Designing a minibinder for a histidine kinase-like ATPase domain

The target is a histidine kinase-like ATPase domain from the Bacteroidota/Chlorobiota group.

Target sequence: MKYNISIKAEKKNLKKVRTFLENIFAQMQVPEVERNQLILVVDEILANLIIHSAKSDMQKDIDISLSENAGEVTFEIYDYNSPYFDLTQHEDANLQDLKKQKRKGGMGLTLVKNIMDEVEVSYEDNTNIWRLQKKLPFLILKKSKNTYE

Starting binder: SFEEAVEILEEVLERPEDYDPKLLFSMFLFAFSIYRRKWLDADDEDDEEDEDEIEEKFEELVEIMRRFIKVLKKYSKEYYERAKQLFDMLIQ

Modelled complex:
């Protein structure tokens, strides 16, 4: 299964993505704990991309894709508005830096790495492509139970 | 709702020995996620009358996260260190 949404890089559109993901995960019967964590991962990445897009004259939408195959959930997030992002050189802001700068982002990559099984950023055709994967074994088990009568 | 989430977290903390460390860490992440989401959404609110109630909820979640960290310290060095890192980044 694959689902797509595009948003303008504006903070008000984060709720649009949350609703989109909530509806999909509810249909997949993802439990509330996992659903909350997965949606927060996307929130953290999009919040950072929106901050960086506000510093750019670029006007391209952010494309978000959600897919599921054999119990593995994959997010792909396409950022056309930022220069190359080197995941290996990124440092999350600590709380002291957040207070000094009075900003609400900057903790997200550490959180993302603690929730997701795989986190990758590639750069192709002036686009940063975030790929985030997590295995959800209960999705495989639920499908097996639903087929037995 | 916040109250339902706290009930889930408290139920796990009543008998943490019944859960493996990965599940205990997932519950810590659940509390962390509720805290972080409220924090990220705070500038969407312009009602200052809710500020004391919001602060009380943040304090309750902080205490819940501390309890999970103490539990994880007992059962898994790896999950304890990961939870503490995230918590220290979030809380002074």
């Amino acid at each position: 299964m694959k689902y797509n949404i595009s948003i303008k890089a504006e903070k008000k559109n984060l709720k649009k993505v949350r609703t989109f993901l909530e509806n999909i995960f509810a249909q997949m019967q993802v439990p509330e704990v996992e659903r909350n964590q997965l949606i927060l991962v996307v929130d953290e990445i999009l919040a950072n991309l929106i901050i960086h897009s506000a510093k750019s004259d670029m006007q391209k939408d952010i494309d978000i894709s959600l897919s599921e195959n054999a119990g593995e959930v994959t997010f792909e997030i396409y950022d056309y508005n930022s220069p190359y992002f080197d995941l290996t050189q990124h440092e999350d802001a600590n709380l002291q830096d957040l207070k000094k700068q009075k900003r609400k982002g900057g903790m997200g990559l550490t959180l993302v790495k603690n929730i997701m099984d795989e986190v990758e950023v590639s750069y192709e055709d002036n686009t940063n492509i975030w790929r985030l994967q997590k295995k959800l074994p209960f999705l495989i088990l639920k499908k097996s139970k639903n087929t037995y009568e | 709702s916040f109250e339902e989430a706290v009930e889930i977290l408290e139920e796990v903390l009543e008998r943490p020995e019944d859960y493996d460390p990965k599940l205990l860490f997932s519950m810590f992440l659940f509390a962390f996620s509720i805290y972080r989401r409220k924090w990220l959404d705070a500038d969407d609110e312009d009602d200052e009358e809710d500020e004391d109630e919001i602060e009380e909820k943040f304090e309750e979640l902080v205490e819940i996260m501390r309890r999970f960290i103490k539990v994880l310290k007992k059962y898994s060095k790896e999950y304890y260190e990961r939870a503490k890192q995230l918590f220290d980044m979030l809380i002074q």

All structures and binding changes here are computed predictions, not measurements.

The binder's Ala5, in helix 1, has no steady contact with the target. Does the A5S variant lose predicted affinity? No, it is preserved. The serine only grazes the target's Glu32, probably too little to matter, and the starting design remains the baseline.

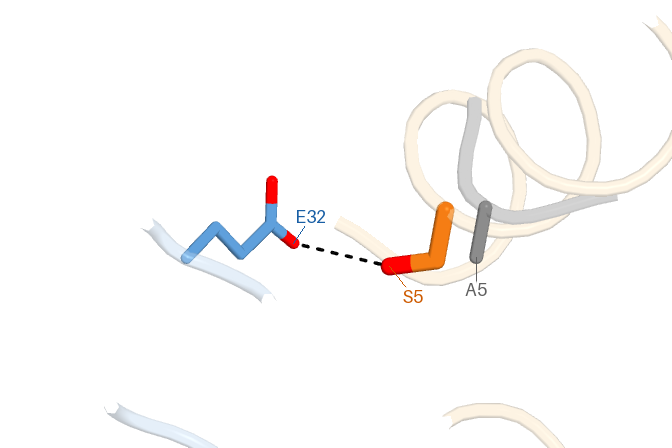
A5S beside the target's Glu32, with the old side chain gray, the new one orange and target residues blue. In every panel, a dashed line is a polar contact in that particular model; the text follows the consensus of the predictions, so the two can differ.

The binder's Arg36, in helix 2, lies against the target's Leu40 and Met107 and forms a salt bridge with Glu44. How does R36Q compare with the baseline? It falls far short in predicted affinity, and no reliable binding arrangement emerges. Glutamine is shorter and neutral, so arginine's reach and charge probably both matter.

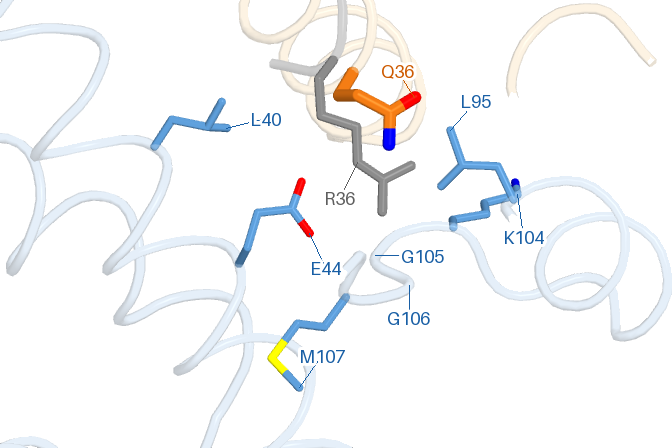
R36Q with target residues including Leu40, Glu44 and Met107.

The neighboring binder residue, Arg37, pairs with the target's Asp43 and hydrogen-bonds to the backbone of Asn36. How does R36S/R37T, which replaces both arginines, look for binding? Very poor: predicted binding deteriorates sharply, again without a trustworthy complex. Losing Arg36 could account for this alone, so Arg37's share is unknown.

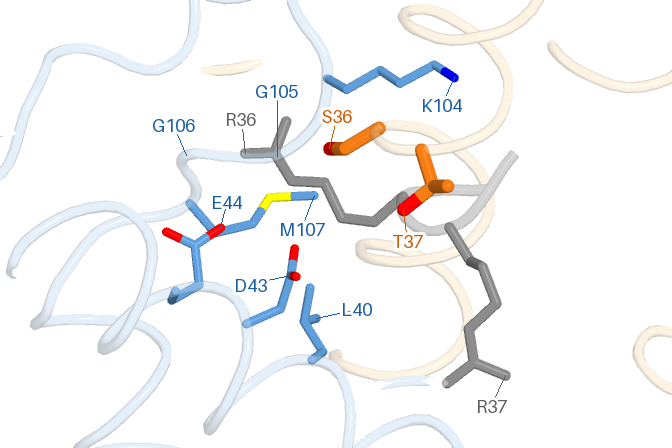
R36S/R37T near the target's Leu40, Asp43, Glu44 and Met107.

The binder's Ser33, in helix 2, rests on the target's Leu40. Does S33A cost affinity? No, the variant is predicted to gain it, and becomes the baseline. Alanine touches the target's Asn36 as well as Leu40, and the binder's Phe32 now reaches Met107. A methyl group likely suits the leucine surface better than a hydroxyl, and alanine also favors a helix.

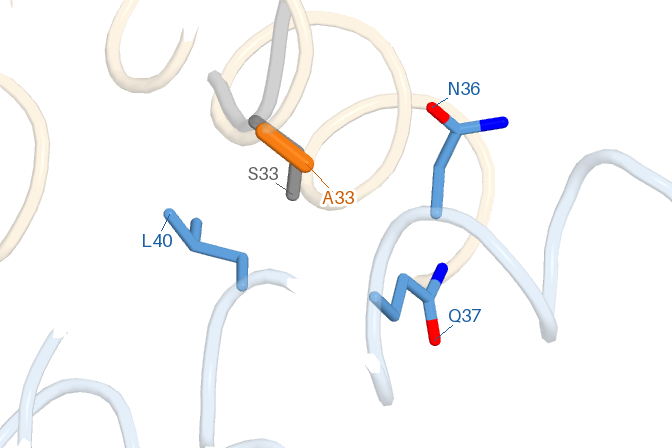
S33A with the target's Asn36, Gln37 and Leu40.

In helix 4, the binder's Leu86 sits against the target's Thr110, Leu111 and Asn114. How does L86F measure up? Its predicted affinity is far below the baseline's. Phenylalanine meets the same three residues, but contacts elsewhere disappear, including that of the binder's Leu29 with the target's Gln37. The ring may be too bulky to let the helices settle.

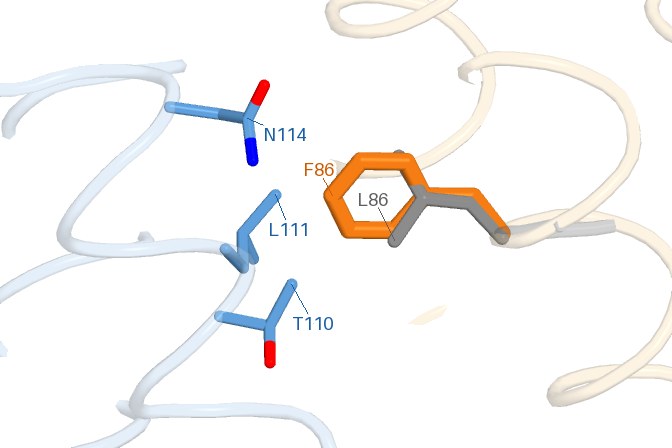
L86F with the target's Thr110, Leu111 and Asn114, the old binder laid onto the new pose.

The binder's Phe30, in helix 2, covers the target's Glu32, Val33 and Asn36. What does F30G do for binding? The prediction improves, and the mutation is carried forward. Glycine hardly touches the target, but the binder shifts and helix 1 comes in: its Ser1 and Ala5 meet the target's Glu32, and its Leu9 meets Val33. Removing the ring seems to make room, outweighing losses such as the side-chain hydrogen bond from the binder's Ser26 to the target's Gln37.

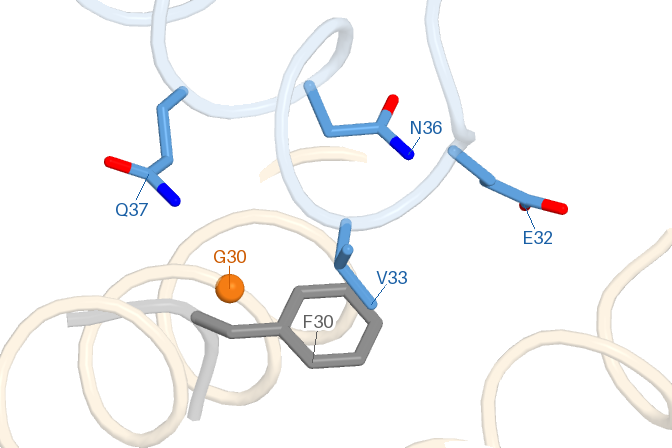
F30G with the target's Glu32, Val33, Asn36 and Gln37.

The binder's Ser26, in helix 2, still has a backbone hydrogen bond with the target's Gln37. Does S26L lose affinity? Yes, the predicted loss is large. That bond survives, but the binder's Leu29 trades the target's Gln37 for Asn114, and its Leu90 leaves Met107. A bulky, greasy side chain probably fits badly in these polar surroundings.

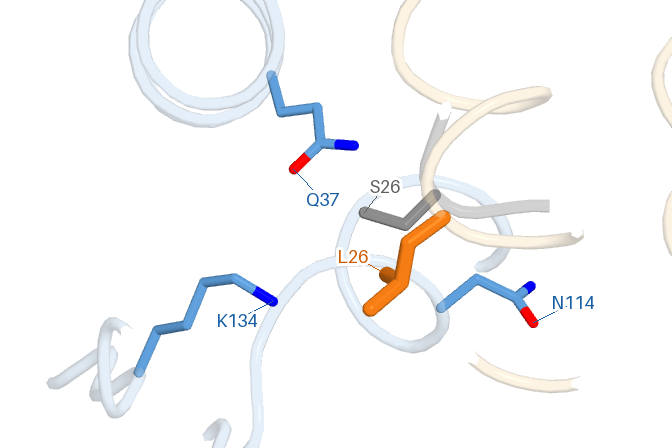
S26L with the target's Gln37, Asn114 and Lys134.

The binder's Leu9 leans on the target's Val33, which its Gly30 only brushes. Where does L9E/G30L stand against the baseline? Far behind in predicted affinity. The new leucine contacts the target's Val33 and Asn36, but the glutamate finds no steady partner, and the binder's Ala5 loses Glu32. Either charge beside a valine or renewed bulk at position 30 could dislodge helix 1; this variant cannot tell us which.

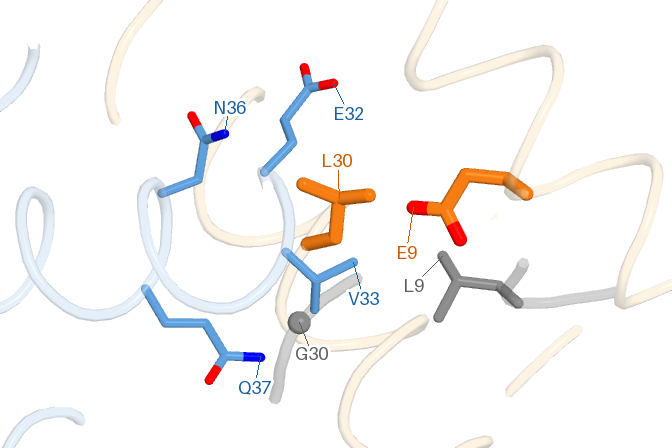
L9E/G30L with the target's Glu32, Val33, Asn36 and Gln37.

By now the binder's Trp39, in helix 2, has no steady target contact, and its Gln85, in helix 4, just skims the target's Thr110. How does W39Q/Q85F look? Promising: modelled binding improves, and both mutations join the baseline. Gln39 stays out of contact, while Phe85 settles on the target's Leu95 and Leu98. An aromatic ring on two leucines is a plausible reason, though neither mutation is tested alone.

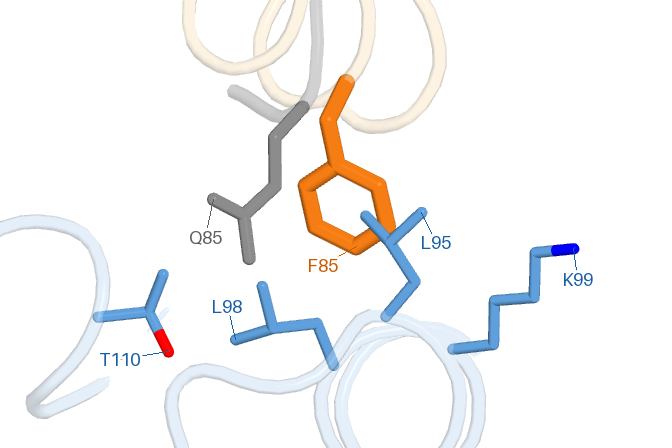
Q85F with the target's Leu95, Leu98, Lys99 and Thr110.

Return to the binder's Ser26 and its backbone bond with the target's Gln37. Is affinity lost with S26N? No, it is predicted to hold steady, and the baseline stays. Asparagine keeps that bond and adds one to the target's Lys134. Exposed hydrogen bonds compete with water, which may be why this one brings no clear gain.

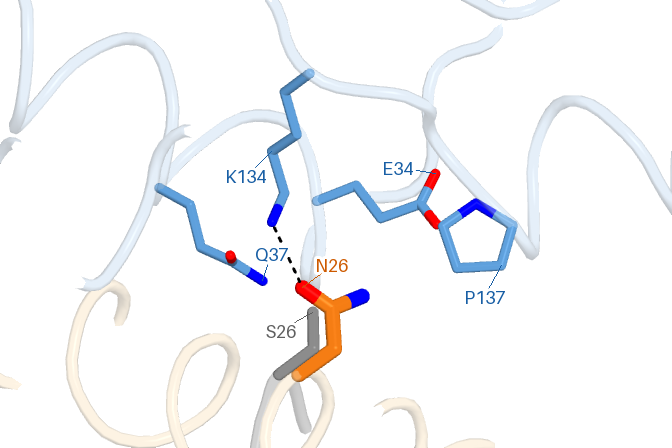
S26N with the target's Glu34, Gln37, Lys134 and Pro137.

Now pair that mutation with a change to the binder's Leu9, which lies on the target's Val33. How does L9F/S26N compare? It closely matches the baseline in predicted affinity and is not adopted. Phe9 keeps the valine contact, and the Asn26 side chain bonds to the target's Gln37 and Lys134. Either hydrophobic residue appears to serve at position 9.

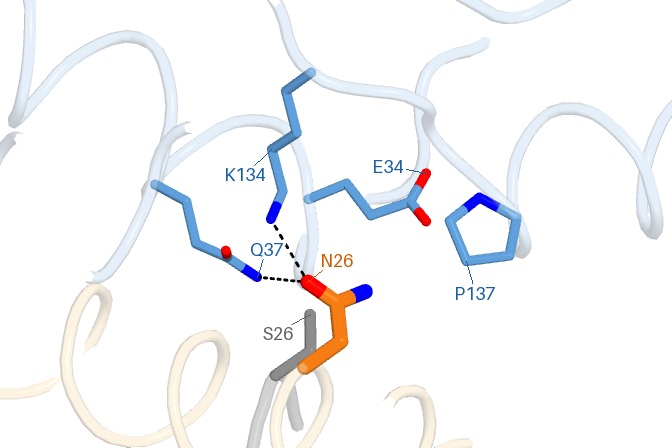
S26N, in the L9F/S26N variant, with the target's Glu34, Gln37, Lys134 and Pro137.

What about S26A, which removes the hydroxyl from that same binder serine beside the target's Gln37? Poor; predicted binding deteriorates, though less than with leucine. The backbone bond remains, so the contacts do not explain the drop. Taken together, the substitutions suggest that this position prefers a compact polar side chain.

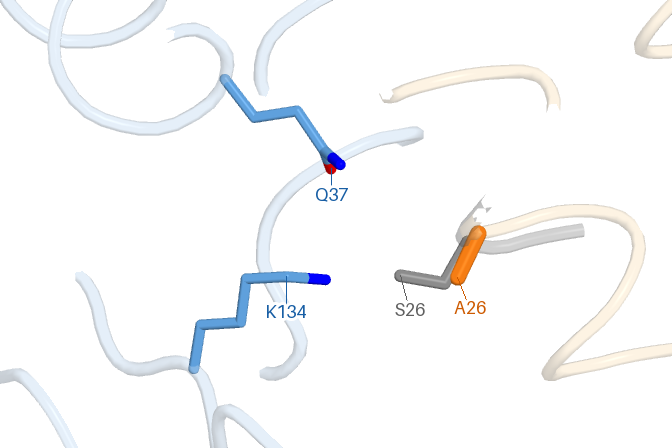
S26A with the target's Gln37 and Lys134.

Along helix 2, the binder's Ser26 bonds to the target's Gln37, its Phe32 lies on the target's Leu40, Met107 and Leu111, and its own Leu40 lightly touches the target's Leu40 and Asp43. Does S26N/F32A/L40M give up affinity? No, a gain is predicted, and this becomes the baseline. Asn26 bonds to the target's Glu34, Gln37 and Lys134, Ala32 barely reaches Leu111, and Met40 lies along Asp43 and Glu44. Since S26N alone changed little, the gain probably needs at least one of the other mutations. The smaller alanine may let the helix reseat, or the flexible methionine may fit better.

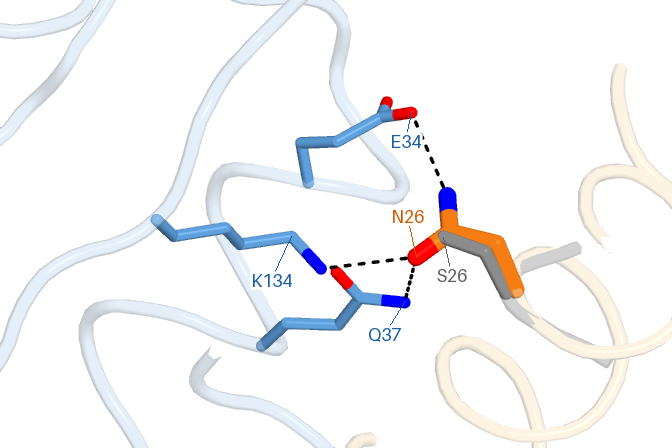
S26N, in the S26N/F32A/L40M variant, with the target's Glu34, Gln37 and Lys134.

In helix 4, the binder's Glu78 has no steady target contact, and its Asp88 rests on the target's Leu95. How does E78K/D88N fare against the baseline? The two are about level in predicted affinity, so the baseline stands. Lys78 finds no partner, Asn88 only grazes Leu95, and the binder's Arg82 loses its hydrogen bond to the target's Asn114. Neither acid was in a salt bridge with the target, which may explain the indifference to charge.

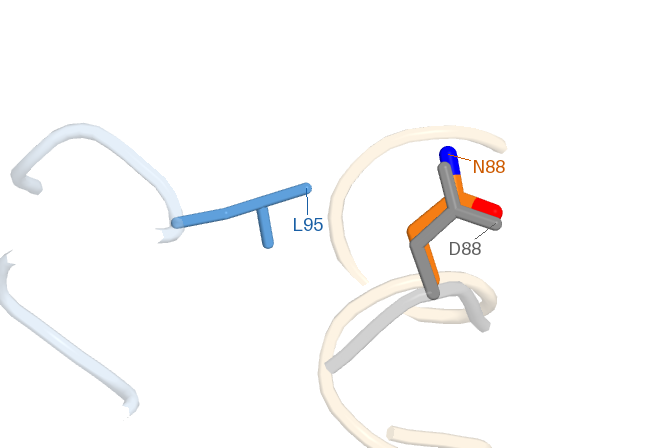
D88N beside the target's Leu95.

The binder's Ile8 touches the target's Val33, its Asn26 bonds to Glu34, Gln37 and Lys134, and its Gly30 sits close to Val33 and Gln37. What is the outlook for I8V/N26K/G30P? Very poor, with much weaker binding predicted. Pro30 presses on the target's Val33 and Gln37, but Val8 and Lys26 lack steady contacts, and helix 1 loses its hold on Glu32 and Val33. Proline may distort helix 2, and lysine may be repelled by the target's Lys134, but the effects cannot be separated.

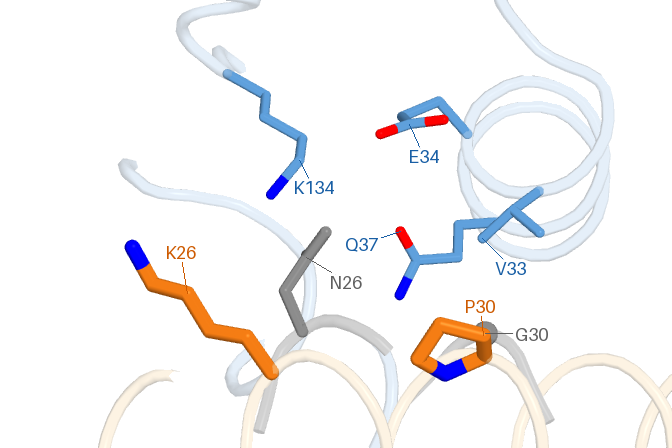
N26K and G30P with the target's Val33, Glu34, Gln37 and Lys134.

The best design carries S26N, F30G, F32A, S33A, W39Q, L40M and Q85F, and is predicted to bind far better than the start, with a confidently modelled interface.

Final binder: SFEEAVEILEEVLERPEDYDPKLLFNMFLGAAAIYRRKQMDADDEDDEEDEDEIEEKFEELVEIMRRFIKVLKKYSKEYYERAKFLFDMLIQ

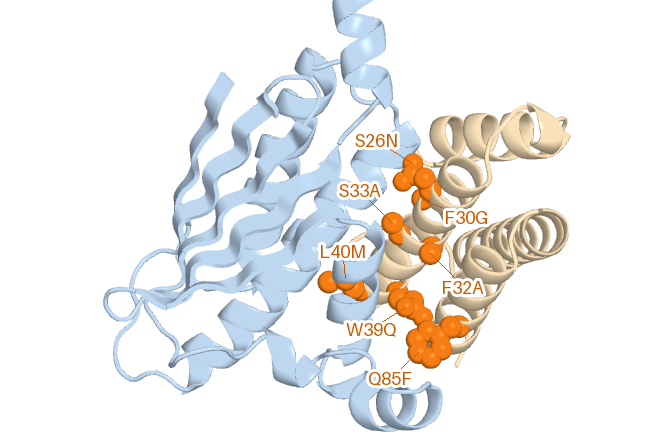
The final complex, with the target pale blue, the binder pale orange and side chains that differ from the start as orange spheres.

So what does this target want? The predictions favor arginine at binder position 36, spanning the target's Leu40 and Met107 and pairing with Glu44. They favor small residues on the same helix: alanine at 33 against the target's Leu40, and glycine at 30, which appears to let the binder's hydrophobic residues 8 and 9 reach the target's Val33. Binder position 26 does best with serine or asparagine near the target's Gln37 and Lys134, and position 86 with leucine against Asn114. The binder's Phe85 by the target's Leu98, and its Ala32 and Met40, are supported only as parts of combinations.

The predictions argue against replacing the binder's Arg36 with a shorter neutral residue, putting a nonpolar side chain at 26, or placing a large ring at 30 or 86. Glutamate at 9, lysine at 26, and leucine or proline at 30 are suspect too, though each was tried only alongside other mutations.